Nanobody variants against a Carnobacterium DUF4318 domain-containing protein

Target sequence: MKKGFLIDLVDTIPNNPTDDFICRLIEKQCNRDNEKVVFIQREKPIRFCLNDQITYEATLTLTNRAGQLVFCKEI

Starting nanobody (VHH): QVQLVETGGGLVQAGGSLRLSCAASGRTSGIWLMAWFRQAPGTEREFVALITSSGFTFYADSVKGRFVISRDNDKNMAYLQMNSLKSEDTAIYYCGALRRRSRVIDLDSPPFDYWGQGTQVTVSS

Here is the predicted structure of the unmutated complex.
Amino acid sequence: MKKGFLIDLVDTIPNNPTDDFICRLIEKQCNRDNEKVVFIQREKPIRFCLNDQITYEATLTLTNRAGQLVFCKEI
Amino acid sequence: QVQLVETGGGLVQAGGSLRLSCAASGRTSGIWLMAWFRQAPGTEREFVALITSSGFTFYADSVKGRFVISRDNDKNMAYLQMNSLKSEDTAIYYCGALRRRSRVIDLDSPPFDYWGQGTQVTVSS
């Protein structure tokens, strides 16, 4: 059972990205991996179902030193 | 082609501290991510902490605020400072490394290229 995964935001990220921007990055990564994503909620707390199986809650992990990752925790 | 060796494990009383070290040797240039995982007998291996070459850190909820991961890129070392140790921290601690930057890091099935053999940490009550 997956407990969580991180998406590395290697692309240029605006300061204070919107919830929609985060959702679009999640969609882009899922499309790249050929995985189906259906959003339950596109505003914080952002929640989505992956492959009609597992529901995740997404959190933007911010650090001044190293950049940003999106953490997707199974709920 | 890369060897990872963990040191610093041992027996410590609850509330105590330990510092683990992970030394990488061999063709060590360009290691992007180093991480610590742990496994207690009869359980699945569990993510503890990770650090990228740029200094980004991420922690499991169970250790957040008690453990600090750090890294010396010049020496190809990663460290795990473990404070306020509890009996549930008892496990074999493994160092892992990933050379190529990955857009997705699955914490349950990490795509690491290299793993150490582990160091035992035992926390007595």

The site centres on the target's strand from Gly4 to Asp8, with strand residues Thr61, Thr63, Leu69 and Phe71, nearby loops and a helix carrying Gln29 and Arg32. The starting nanobody pairs its CDR3 backbone with target Gly4, Leu6 and Asp8, while Phe56 and Phe58 of CDR2 rest against the strands. Numbering is sequential along each chain, with no antibody scheme.

All structures and outcomes here come from computer prediction, and none from an assay. Each variant is built on and compared with the baseline, the best design up to that point.

The prediction is that D106P+P111Y strengthens binding. Binder Asp106 lies against target Lys2, whereas proline only grazes Gly4. Tyr111 just reaches target Met1 from a position that had no steady contact. Binder Phe56 and Ile105 gain packing on target Leu6, as does Leu107 on Phe5, though Phe56 leaves Thr61 and Ala66, and Arg103 leaves Gln29. Proline may stiffen CDR3 in a shape that suits the strand, but the two mutations cannot be separated. This variant becomes the baseline.

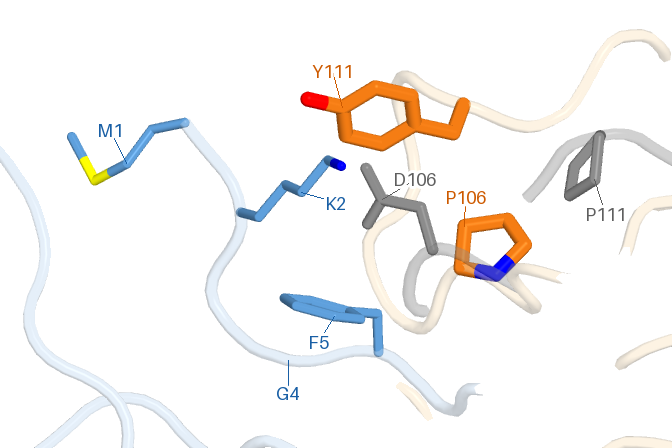
D106P+P111Y beside target Met1, Lys2 and Gly4, with old side chains gray, new ones orange and target residues blue. Throughout, dashed lines are the polar contacts of just the one model drawn; some don't hold up in repeat predictions, and the text doesn't count them.

With F56T+I105M+D108W, predicted engagement of the target intensifies. Binder Thr56 keeps the contact with target Thr63 and gives up those with Leu6 and Leu69. Met105 retains the backbone bond and packing at target Leu6 and extends to Asp8. Trp108 packs on target Lys2 and Lys3, as aspartate did, but without the hydrogen bond to the Lys3 backbone. Binder Thr57 now hydrogen-bonds to target Asn64 and Phe58 reaches Thr61, while Arg101 loses its salt bridge to Asp8. A smaller residue 56 may let CDR2 settle closer, although no mutation earns the credit alone. All three join the baseline.

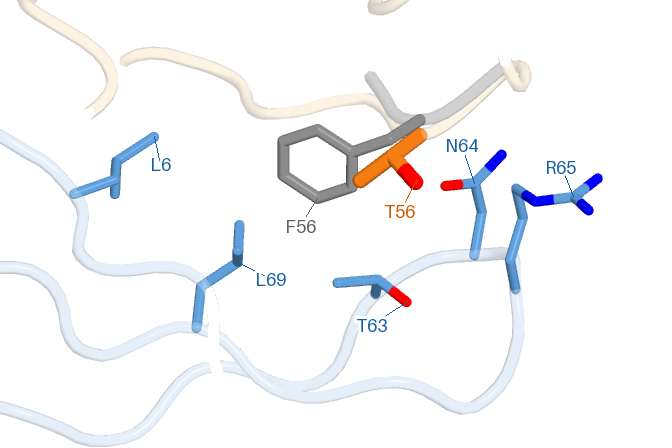
F56T near target Leu6, Thr63, Asn64 and Leu69.

For S54A+T56D+L107F, the modelled effect on binding is strongly unfavorable. No reliable complex emerges, so only the old contacts offer clues. Binder Leu107 sits among target Gly4, Phe5, Leu6 and Phe71, where a ring may be too bulky, and Asp56 brings charge to the contact with Thr63. Ser54 bonds to target Arg65 through its backbone, which alanine could in principle also do. The baseline stands.

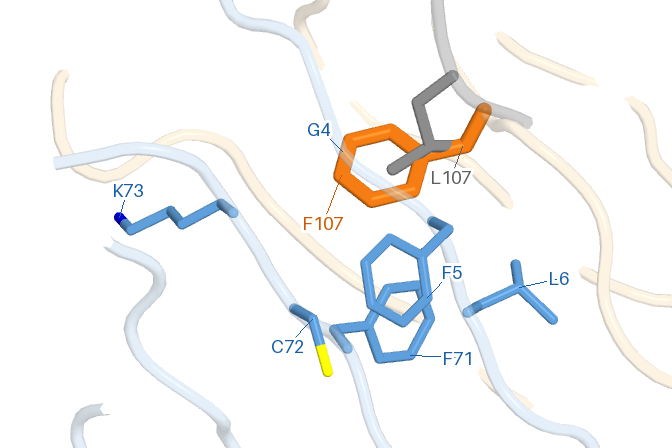
L107F among target Gly4, Phe5, Leu6 and Phe71.

The G55K+T57Q+L107D variant's computed grip is far looser than the baseline's, and its placement is uncertain. Aspartate at binder position 107 would put a charge into a largely nonpolar patch, which is usually costly. Binder Gly55 and Thr57 both hydrogen-bond to target Asn64, and longer side chains may distort that turn. None is kept.

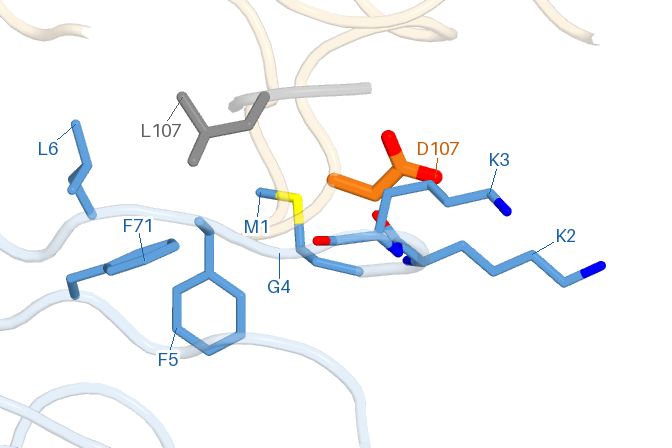
L107D overlaid on the baseline pose, near target Gly4, Phe5, Leu6 and Phe71.

If T57V+R103K+Y111I is introduced, the predicted verdict is severe impairment. No dependable pose is found. Valine matches binder Thr57 in shape but lacks a hydroxyl to offer target Asn64. Lysine keeps the charge of binder Arg103, yet may not reproduce its packing on target Ile7 and Val10, and isoleucine may fall short of Met1, which Tyr111 touches. The baseline is unchanged.

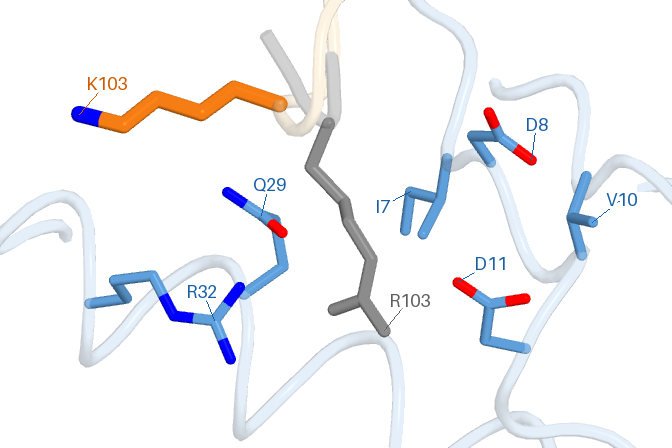
R103K near target Ile7, Asp8, Val10 and Arg32.

T56S+T57R is expected to weaken binding greatly. Binder Ser56 only brushes target Thr63, Asn64 and Gly67, where threonine packed on Thr63. Arg57 loses the hydrogen bonds and packing at target Asn64 and makes only glancing contact with Thr63 and Leu69. The binder also loses the bond from Ser54 to Arg65 and the packing of Leu107 on Phe5 and Trp108 on Lys3. This suggests that the threonine pair helps seat both loops, and it stays.

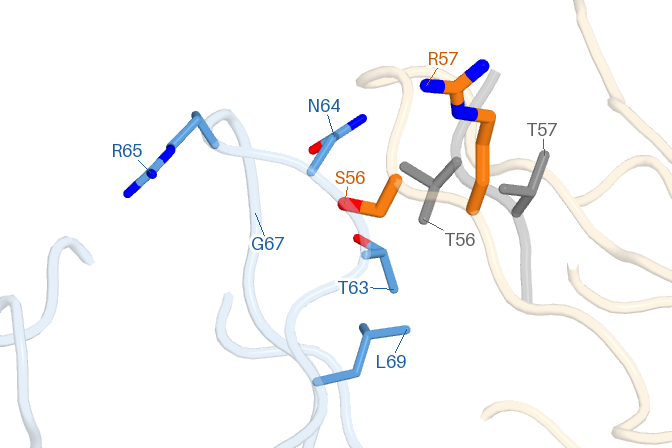
T56S+T57R beside target Thr63, Asn64, Gly67 and Leu69.

With L107Y+Y111F, modelled engagement wanes sharply, leaving no trustworthy pose. Tyrosine puts a large, polar-tipped ring where binder Leu107 fits against target Leu6 and Phe71. Phe111 removes only a hydroxyl from the residue touching target Met1, so position 107 is the likelier cause, though this is not isolated. Both are dropped.

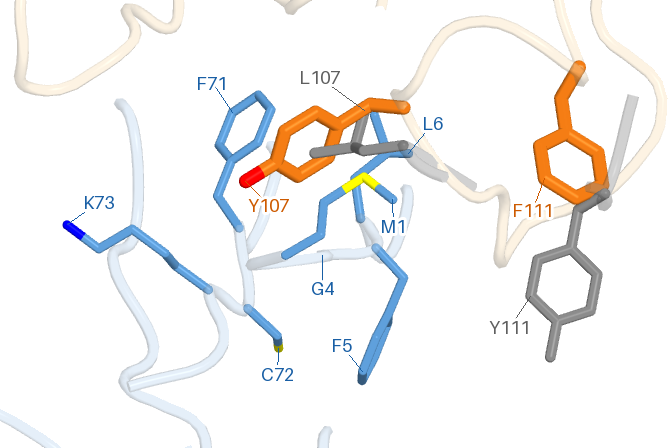
L107Y+Y111F near target Met1, Phe5, Leu6 and Phe71.

For S54E+R103V, the predicted effect is very unfavorable, and the binder has no clear placement. Glutamate might be expected to suit neighbouring target Arg65, but the existing bond there uses the binder's backbone. Valine removes a positive charge close to target Arg32, yet may be too short to replace binder Arg103 against Ile7 and Val10. Any electrostatic benefit appears insufficient, and the baseline remains.

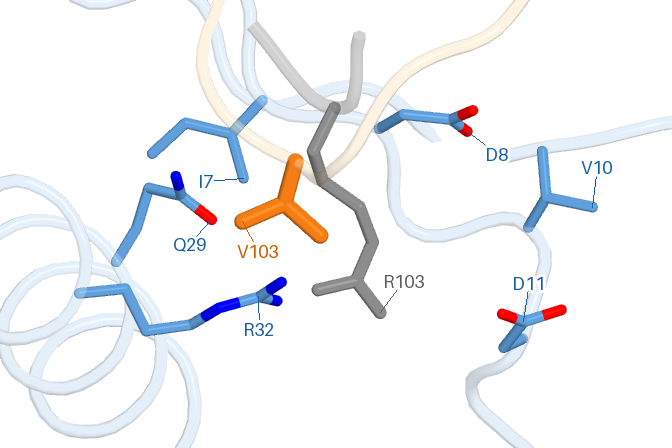
R103V near target Ile7, Asp8, Val10 and Arg32.

The L50M+T57K+F58R variant's hold is predicted to be much looser, with no settled complex. Binder Leu50 only skims target Leu6, so the other two mutations have more to disturb. Lysine replaces the threonine bonded to target Asn64, and arginine puts a charge where binder Phe58 covers Leu6, Thr61 and Phe71. The variant is set aside.

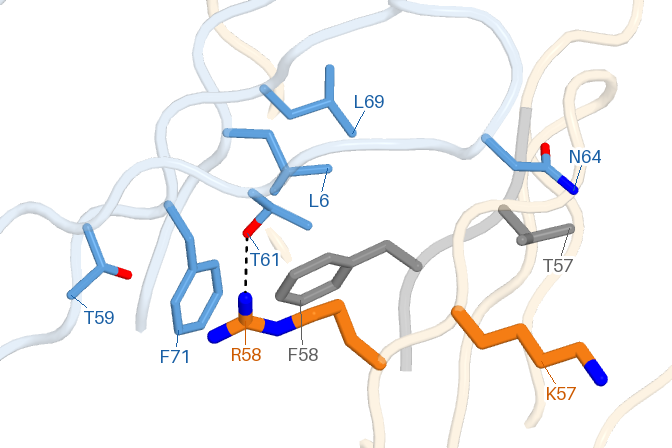
T57K+F58R near target Leu6, Thr61, Asn64 and Phe71.

If L107V+Y111F is introduced, the computed result is a large impairment, without a credible pose. Valine is nonpolar but shorter than binder Leu107, and may not span the patch from target Gly4 to Phe71. Because Y111F also accompanied L107Y, a cost from altering the contact with target Met1 cannot be excluded. The baseline holds.

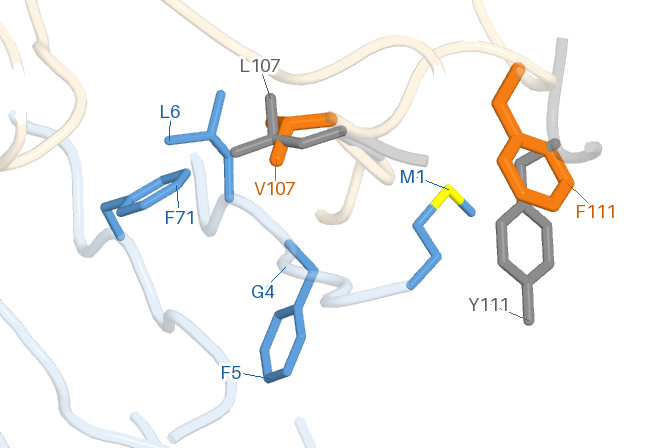
L107V+Y111F near target Met1, Gly4, Leu6 and Phe71.

The prediction is that S54H+F58Y+W108Y weakens binding considerably. Binder His54 keeps the backbone bond to target Arg65, Tyr58 keeps Leu6, Thr61 and Phe71 and adds Leu69, and Tyr108 still lies on Lys2 and Lys3. Binder Trp32 and Arg100 even gain packing and a salt bridge, respectively, with target Asp8. The contacts do not explain this result, and the variant is not adopted.

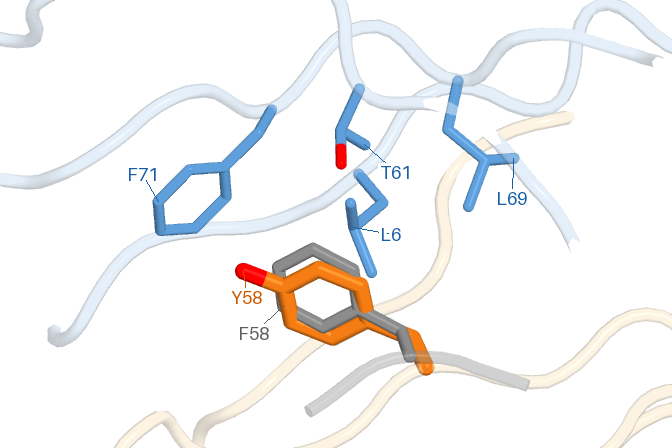
F58Y against target Leu6, Thr61, Leu69 and Phe71.

With G55F+L107N+Y111N, expected engagement falls steeply, and the pose is unresolved. Asparagine is close to leucine in size, but its amide is a poor partner for target Leu6 and Phe71. Binder position 111 also loses the ring available to target Met1, while Phe55 may crowd the turn at Asn64. None carries forward.

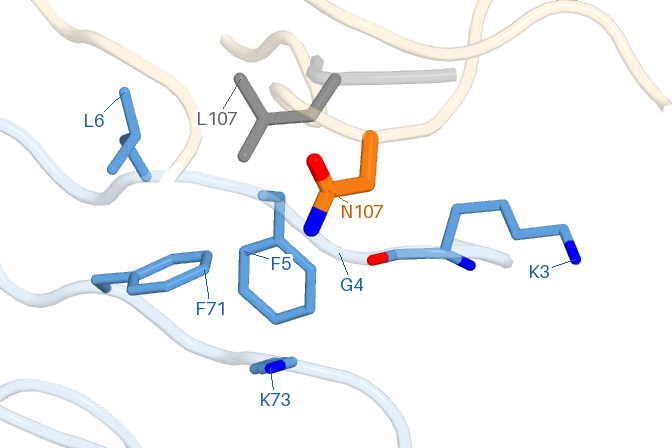
L107N overlaid on the baseline pose, near target Gly4, Phe5, Leu6 and Phe71.

For S54G+G55F+F58R, the computed effect is heavily unfavorable, with no reliable docking. Shifting the glycine from binder position 55 to 54 may reshape the backbone that bonds to target Asn64 and Arg65. Arg58 again replaces an aromatic contact on target Leu6 and Phe71 with a charge. The baseline is retained.

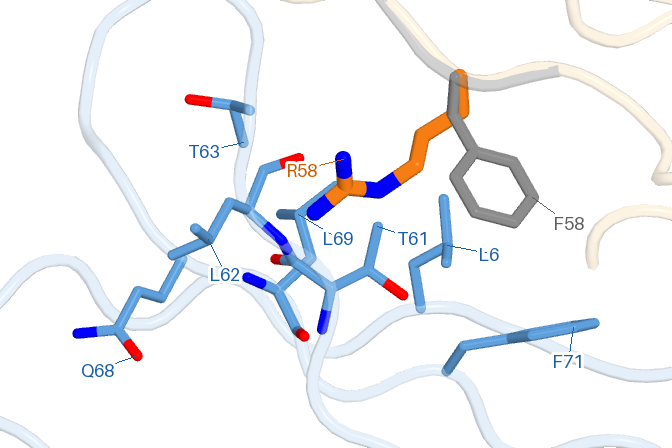
F58R overlaid on the baseline pose, near target Leu6, Thr61 and Phe71.

The T56E+F58L+L107R variant's predicted grip is far weaker, and no convincing complex forms in the model. Binder Phe58 and Leu107 both contact target Leu6 and Phe71, so shrinking one and charging the other probably undermines that shared patch. Glu56 adds another charge beside target Thr63. All three are discarded.

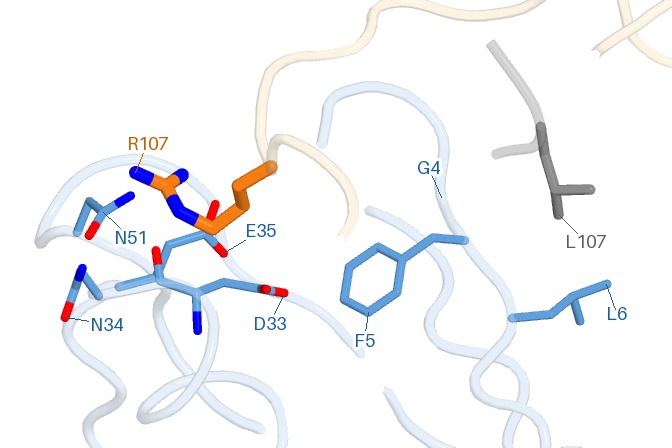
L107R overlaid on the baseline pose, with target Gly4, Phe5, Leu6 and Asp33.

If S54E+T56F+W108D is introduced, binding is predicted to suffer badly, and the pose becomes uncertain. Two mutations restore starting residues, phenylalanine by target Thr63 and aspartate by Lys2 and Lys3. Both were compatible with a pose earlier, which casts suspicion on binder Glu54 near target Arg65, or on the combination. The baseline stays.

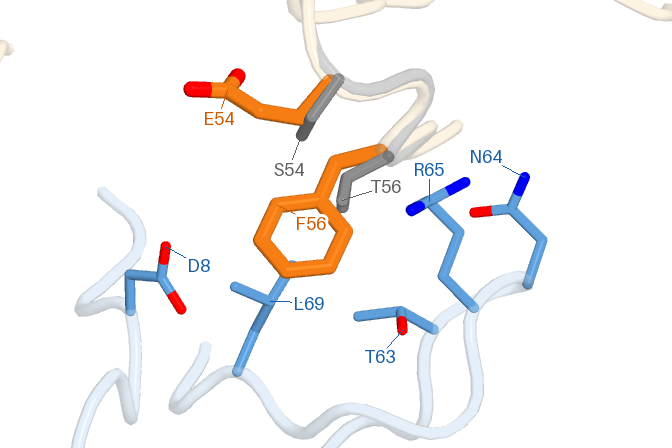
S54E+T56F overlaid on the baseline pose, near target Thr63, Asn64 and Arg65.

S54R+G55A+R103Y is expected to weaken binding drastically, with no dependable placement. Binder Arg54 would bring like charge toward target Arg65, and even alanine may restrict the turn at Gly55. Tyrosine may fit less well than flexible Arg103 against target Ile7 and Val10. The variant is not kept.

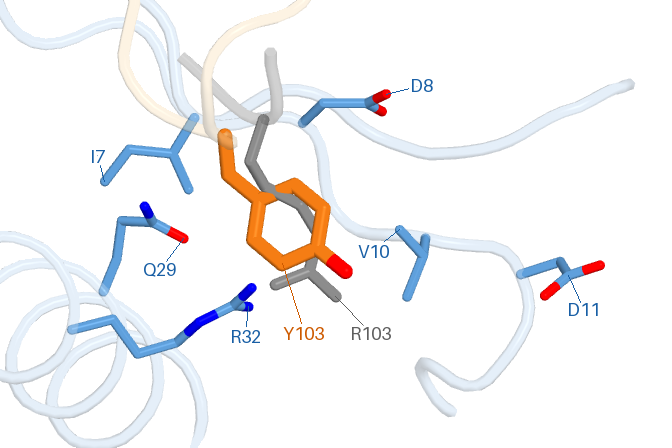
R103Y near target Ile7, Asp8, Val10 and Arg32.

The best design overall carries F56T+I105M+D106P+D108W+P111Y. It is predicted to bind far better than the start, though its modelled interface is only moderately certain.

Final sequence: QVQLVETGGGLVQAGGSLRLSCAASGRTSGIWLMAWFRQAPGTEREFVALITSSGTTFYADSVKGRFVISRDNDKNMAYLQMNSLKSEDTAIYYCGALRRRSRVMPLWSPYFDYWGQGTQVTVSS

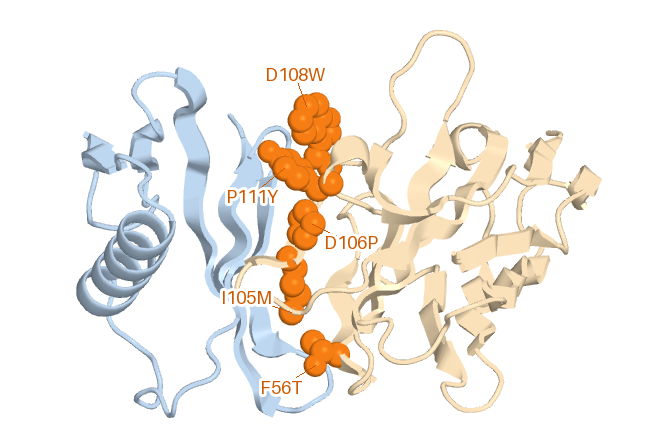
The final complex, with the target pale blue, the binder pale orange and side chains that differ from the start as orange spheres.

The predictions favor a CDR3 whose residues 103, 105 and 107 pair backbones with target Asp8, Leu6 and Gly4. Nonpolar side chains cover the surface around that strand: binder Leu107 and Phe58 share target Leu6 and Phe71, Met105 lies on Leu6, and Val104 meets Phe5 and Gln29. Binder Arg103 packs on target Ile7 and Val10 despite the nearby Arg32. At the target's N-terminus, the favored design follows Pro106 with aromatic Trp108 and Tyr111 against Met1 to Lys3, and framework Glu44 forms a salt bridge with Lys3. Along target Thr63 to Arg65, it uses small residues, Ser54, Gly55, Thr56 and Thr57, supplying backbone bonds and a hydroxyl.

The predictions argue against charged, polar or resized replacements for binder Leu107, against replacing Phe58 or Arg103, and against bulk or charge in the CDR2 turn. Every mutation was tested alongside others, so these preferences are inferred from combinations.